Q: What chemical problem does this site on the M67 family metallopeptidase from a Gemmatimonadales bacterium pose?

A: A binder must cover a loop rich in tryptophan, proline and tyrosine while accommodating the charged side chains around it, most of them acidic. Both the structures and the binding outcomes discussed here are computed predictions, not assay measurements.

Q: The target sequence is: MTLRLPEELLGDIRRHGEGAYPAECCGILAGRVADAGVKEVARLGPAVNRRTDDPHRYLIAPDDLRRLERDLRLEGLEIVGYYHSHPDHPAVPSAFDTEHAWPWYSYLIVRVEQGRGLEAASWTLDDEQPLMRPESLEVLSEV

The starting binder, a nanobody numbered sequentially along its chain, is: DVQLVESGGGLVQPGGSLRLSCAASESIFSGGPMAWYRQGPGEQRELVAVITSSGRTMYADSVKGRFTISRDNAKNMVYLLMSNLRPEDTAVYYCNRGRSGPWGQGTQVTVSS

The first round is p.Thr52Leu/p.Met58Ser, in CDR2. Thr52 rests on target Trp104 and Tyr105, while Met58 grazes target Trp104 and Asp127. Does the variant gain or lose affinity?

A: It is predicted to gain affinity, and both edits carry forward. Leu52 covers the same rings, and Ser58 meets target Pro103. The binder shifts, bringing its Ala35 and Val50 onto target Trp102. Leucine plausibly suits aromatic surfaces better than polar threonine, but the two edits share the credit.

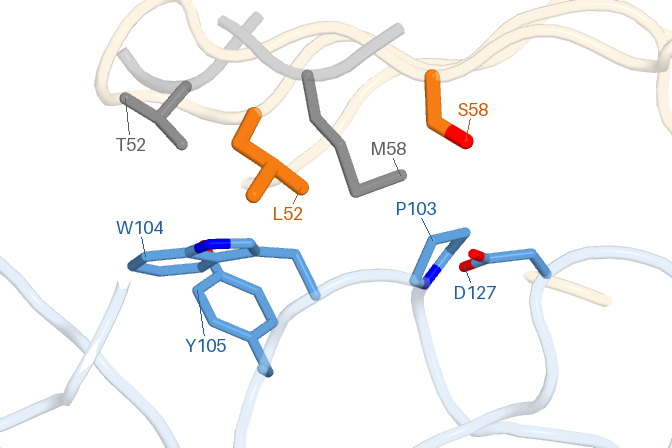
p.Thr52Leu/p.Met58Ser near target Pro103, Trp104, Tyr105 and Asp127, with old side chains gray, new ones orange and target residues blue. These views use one predicted model apiece and draw its polar contacts as dashes; the description keeps to bonds found in a majority of the models.

Q: In CDR1, Gly31 skims target Leu65 and Glu69, and Pro33 sits against target Trp102. Does p.Gly31Asn/p.Pro33Gln hurt binding?

A: Yes, predicted binding suffers badly, and the edits are dropped. No reliable binding arrangement emerges. Losing proline's rigid, nonpolar ring beside the tryptophan may be costly, though asparagine could also contribute.

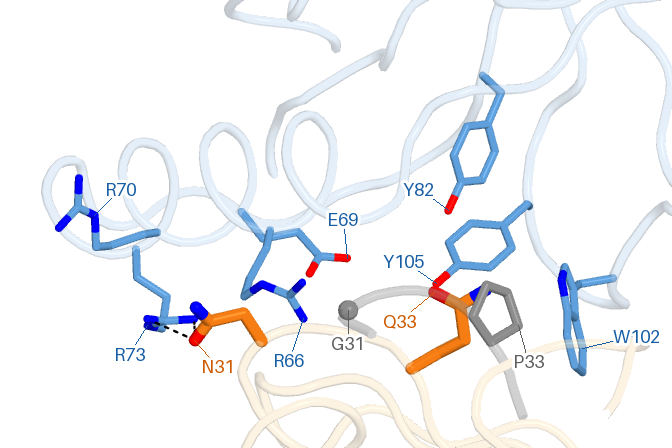
p.Gly31Asn/p.Pro33Gln, with target residues including Arg66, Glu69, Trp102 and Tyr105.

Q: Ala35 in CDR1 touches target Trp102, and Ser53 in CDR2 hydrogen-bonds to target Glu69. Keep or toss p.Ala35Lys/p.Ser53Arg?

A: Toss; modelled binding is far worse. The complex is again too uncertain to assign contacts. Either long, charged side chain might crowd a spot where a small one fits.

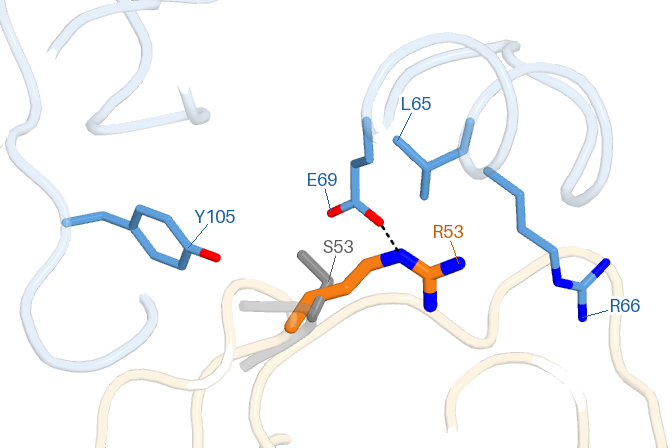
p.Ser53Arg near target Leu65, Arg66, Glu69 and Tyr105.

Q: Gly31 hardly reaches target Leu65 and Glu69, and Tyr59 in CDR2 has no lasting contact. How does p.Gly31Tyr/p.Tyr59Asn affect the favourability of binding?

A: It goes up in the prediction, making this the best design so far. Tyr31 lies across target Leu65, Arg66 and Glu69, hydrogen-bonding to the last. Asn59 brushes target Asp127, which gains a salt bridge with binder Lys64. The ring probably covers helix surface that glycine leaves bare, though this pair cannot establish its share.

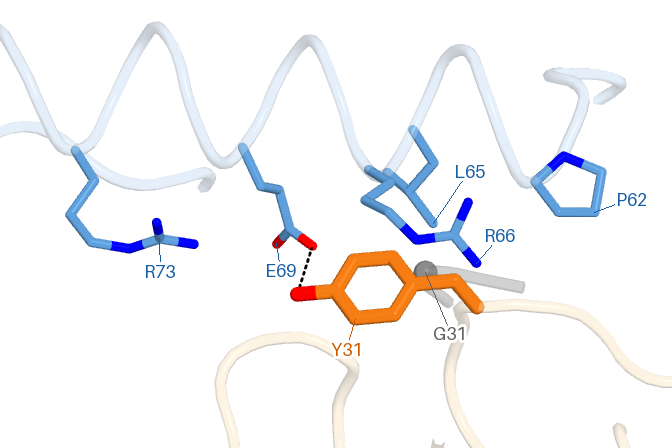
p.Gly31Tyr beside target Pro62, Leu65, Arg66, Glu69 and Arg73.

Q: Tyr31 now covers that helix, and Gly98 in CDR3 grazes target Trp102. Is p.Tyr31Gly/p.Gly98Ser expected to keep, gain or lose binding?

A: It is expected to lose binding, so Tyr31 and Gly98 stay. Gly31 retains only a faint touch on target Leu65, and Ser98 adds no firm contact. The missing ring is the likelier cause.

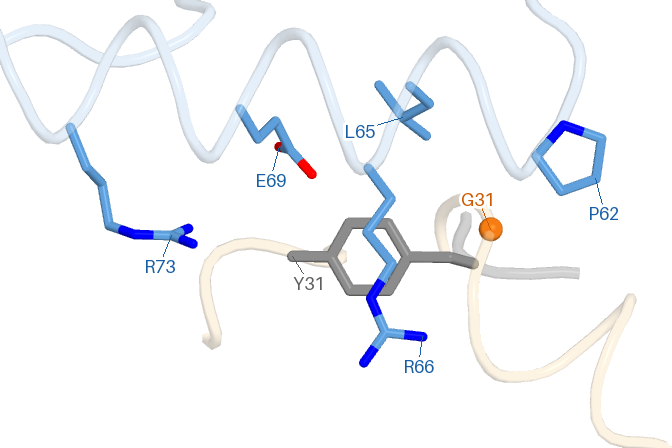
p.Tyr31Gly beside target Pro62, Leu65, Arg66, Glu69 and Arg73.

Q: With Tyr31 on the helix and Leu52 on target Trp104 and Tyr105, does p.Tyr31Gly/p.Leu52Thr favour or disfavour binding?

A: It disfavours computed binding and is set aside. Gly31 makes only glancing contacts, and Thr52 holds target Trp104 but not Tyr105. The binder moves, taking its Ala35 and Val50 off target Trp102. Reduced nonpolar coverage at either position could be responsible.

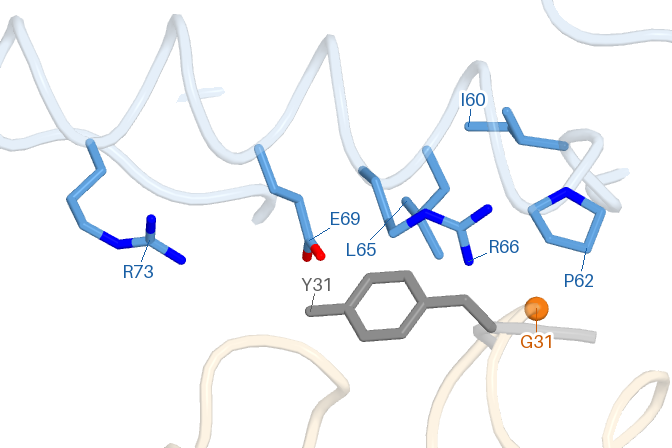
p.Tyr31Gly with target residues including Pro62, Leu65, Arg66 and Glu69.

Q: Ser58 touches target Pro103 and hydrogen-bonds to target Asp127; Ser100 in CDR3 skims target Pro55 and Glu99. Does p.Ser58Trp/p.Ser100Asn gain or lose affinity?

A: It loses predicted affinity, so both serines remain. Trp58 keeps the same partners and the hydrogen bond, while Asn100 grazes target Glu99 and His100. Binder Tyr31 loses its hydrogen bond, and binder Ala60 leaves target Glu128. Extra bulk may disturb the fit, but neither edit can be singled out.

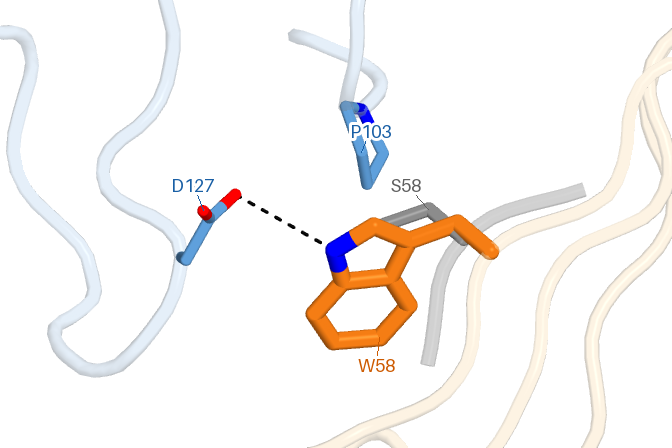
p.Ser58Trp beside target Pro103 and Asp127.

Q: Ser100 only brushes target Pro55 and Glu99. Does p.Ser100Ile alone hurt binding?

A: Yes, it hurts modelled binding and is discarded. Ile100 scarcely reaches target Glu99 and His100. The contacts explain little, though a larger nonpolar group may be poorly suited to this polar edge.

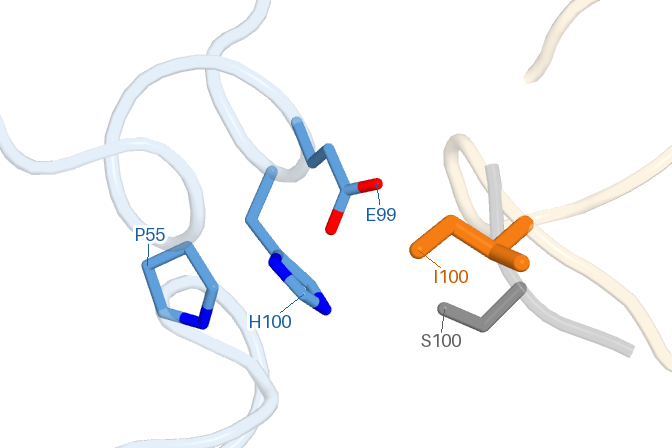
p.Ser100Ile near target Pro55, Glu99 and His100.

Q: Ser30 in CDR1 has no persistent partner, and Arg97 in CDR3 leans on target His56. Keep or toss p.Ser30Leu/p.Arg97Thr?

A: Toss; predicted binding worsens. Leu30 finds no partner either, and Thr97 leaves the histidine, just grazing target Trp102. Binder Tyr31 also loses part of its hold on the helix. Arginine's reach probably matters, although the leucine is not tested separately.

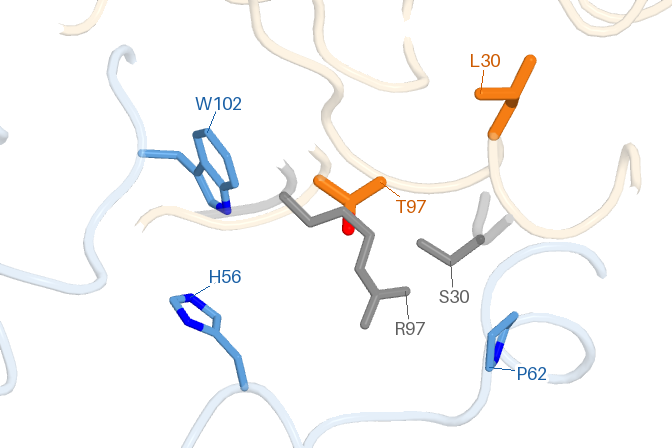
p.Ser30Leu/p.Arg97Thr with target His56, Pro62 and Trp102.

Q: Tyr31 contacts target Leu65, Arg66 and Glu69. How does p.Tyr31Gly by itself affect the favourability of binding?

A: It goes down in the calculation, so tyrosine stays. Gly31 barely reaches target Leu65 and Glu69. A new salt bridge between binder Glu26 and target Arg66 appears, while that between binder Lys64 and target Asp127 disappears. This single edit shows that tyrosine contributes, presumably by covering the helix.

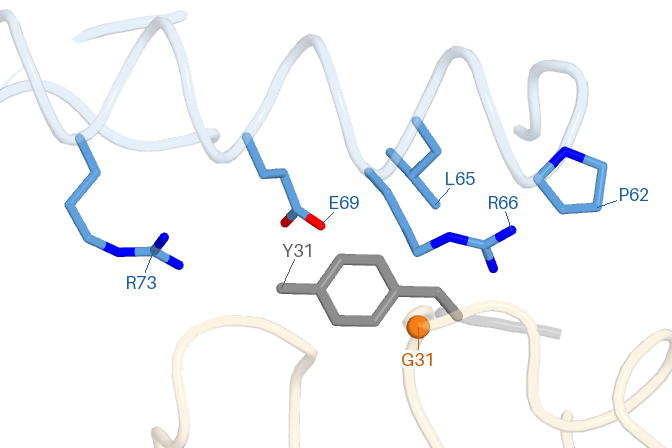
p.Tyr31Gly with target Pro62, Leu65, Arg66, Glu69 and Arg73.

Q: Arg56 in CDR2 forms a salt bridge with target Glu78 and lies on target Trp104; Ser100 skims target Pro55 and Glu99. Should p.Arg56His/p.Ser100Ala keep, gain or lose binding?

A: It is predicted to keep about the same binding, and the best design so far stands. His56 hydrogen-bonds to target Glu78 and still covers Trp104, while Ala100 has no regular contact. Histidine appears able to do both of arginine's jobs, unless the two edits offset each other.

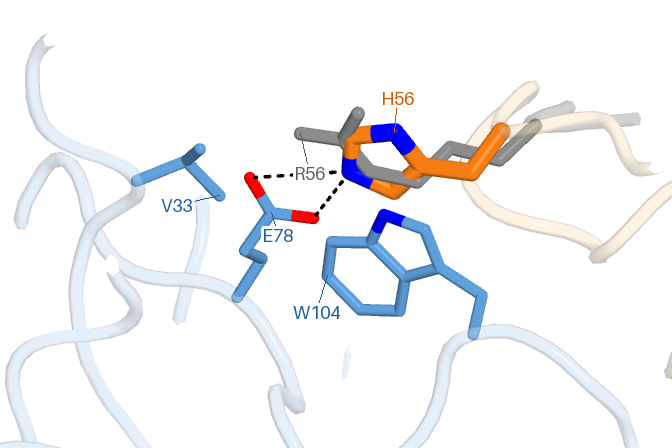
p.Arg56His among target Val33, Glu78 and Trp104.

Q: Ser58 meets target Pro103 and hydrogen-bonds to target Asp127. Does p.Ser58Ile favour or disfavour binding?

A: It favours predicted binding and carries forward. Ile58 nestles against target Pro103, Trp104 and Asp127. Its compact, branched shape seems to fill this corner well enough to outweigh losing both serine's hydrogen bond and the one from binder Tyr31 to target Glu69.

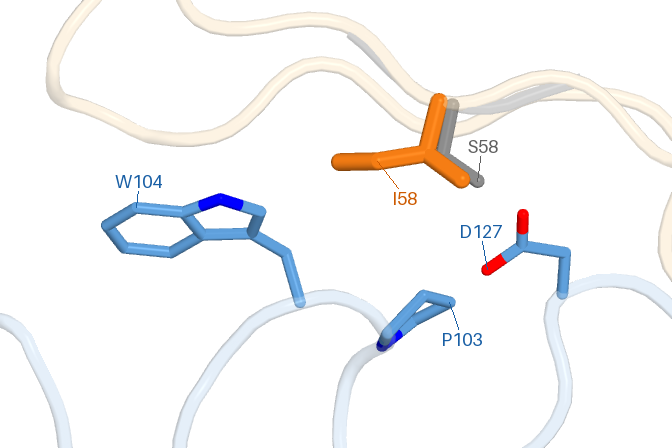
p.Ser58Ile beside target Pro103, Trp104 and Asp127.

Q: Ile58 now fills that corner, and Asn59 brushes target Asp127. Does p.Ile58Gly/p.Asn59Tyr gain or lose affinity?

A: It loses a great deal of computed affinity and is dropped. Neither new residue holds a contact, and the binder shifts, pulling its Ala35 and Val50 off target Trp102. Emptying the corner is a plausible cause, though Tyr59 may add to the loss.

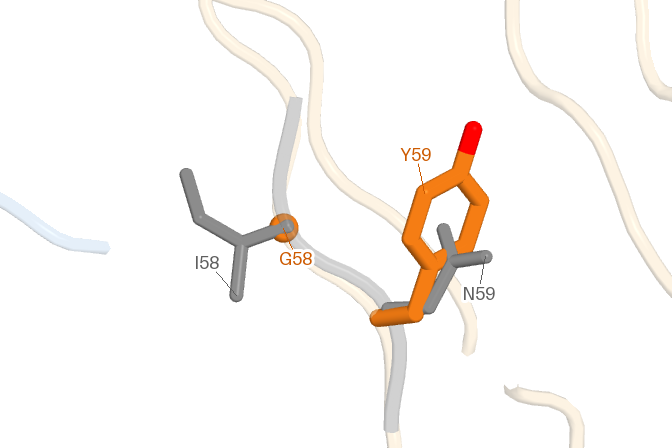
p.Ile58Gly/p.Asn59Tyr, with the old binder laid onto the new pose and no target residue near enough to draw.

Q: Arg56 engages target Glu78 and Trp104, and Gly101 in CDR3 grazes target Pro55. Does p.Arg56Tyr/p.Gly101Leu hurt binding?

A: Yes, predicted binding falls sharply, and neither edit is kept. Tyr56 rests on target Val33 and Glu78, with no polar bond or contact with Trp104, and Leu101 finds no steady partner. The binder again shifts its Ala35 and Val50 off target Trp102. Tyrosine seems to miss the double role that histidine preserves, but replacing glycine could also strain CDR3.

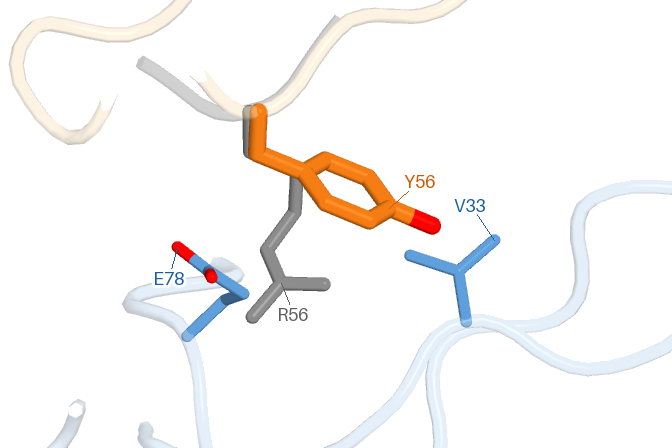
p.Arg56Tyr near target Val33 and Glu78, with the old binder laid onto the new pose.

Q: Ile58 touches target Pro103, Trp104 and Asp127, while Gly98 skims target Trp102. Keep or toss p.Ile58Leu/p.Gly98Ser?

A: Toss; modelled binding worsens. Leu58 retains only target Trp104, and Ser98 brushes target Pro55 and Trp102. Binder Ser62 and Lys64 lose their polar bonds to target Glu128 and Asp127, respectively. Isoleucine's branching near the backbone may fit better, though Ser98 could share the blame.

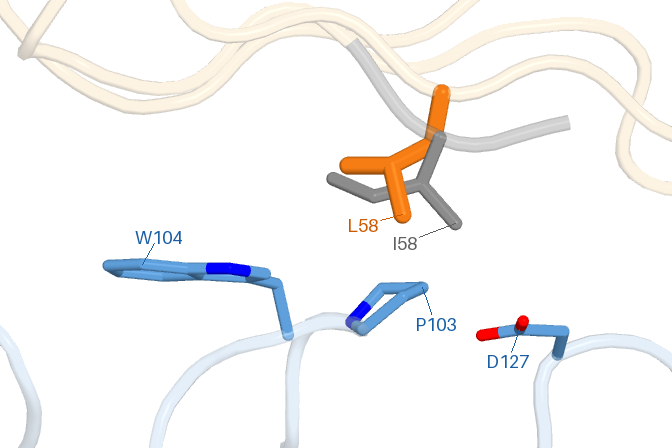
p.Ile58Leu beside target Pro103, Trp104 and Asp127.

Q: Which design is best overall?

A: The one carrying p.Gly31Tyr/p.Thr52Leu/p.Met58Ile/p.Tyr59Asn, predicted to bind far better than the start and modelled with a confident interface.

Its sequence is: DVQLVESGGGLVQPGGSLRLSCAASESIFSYGPMAWYRQGPGEQRELVAVILSSGRTINADSVKGRFTISRDNAKNMVYLLMSNLRPEDTAVYYCNRGRSGPWGQGTQVTVSS

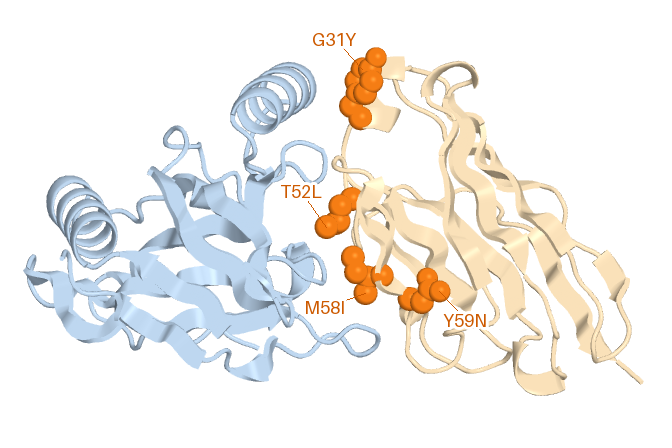
The whole final complex, with the target pale blue, the binder pale orange and side chains differing from the start as orange spheres.

Q: What does this target want from a binder?

A: The predictions favour close nonpolar coverage of the target loop from Trp102 to Tyr105. Binder Pro33, Ala35 and Val50 meet Trp102, Leu52 covers Trp104 and Tyr105, and Ile58 fills the corner by Pro103. They also favour tyrosine at binder position 31, which finally rests on target Arg66 and apparently does not need its hydrogen bond. Single edits support Tyr31 and Ile58 most directly.

Around this core, the favoured design has polar partners: binder Ser53 for target Glu69, Arg56 or perhaps histidine for target Glu78, Arg97 for target His56, and Lys64 for target Asp127. Binder position 100 appears to prefer a small residue.

The predictions argue against glycine at binder position 31 and isoleucine at 100. Less certainly, because the edits come in pairs, they discourage glutamine at 33, long charged residues at 35 and 53, tyrosine at 56, glycine, leucine or tryptophan at 58, threonine at 97 and leucine at 101.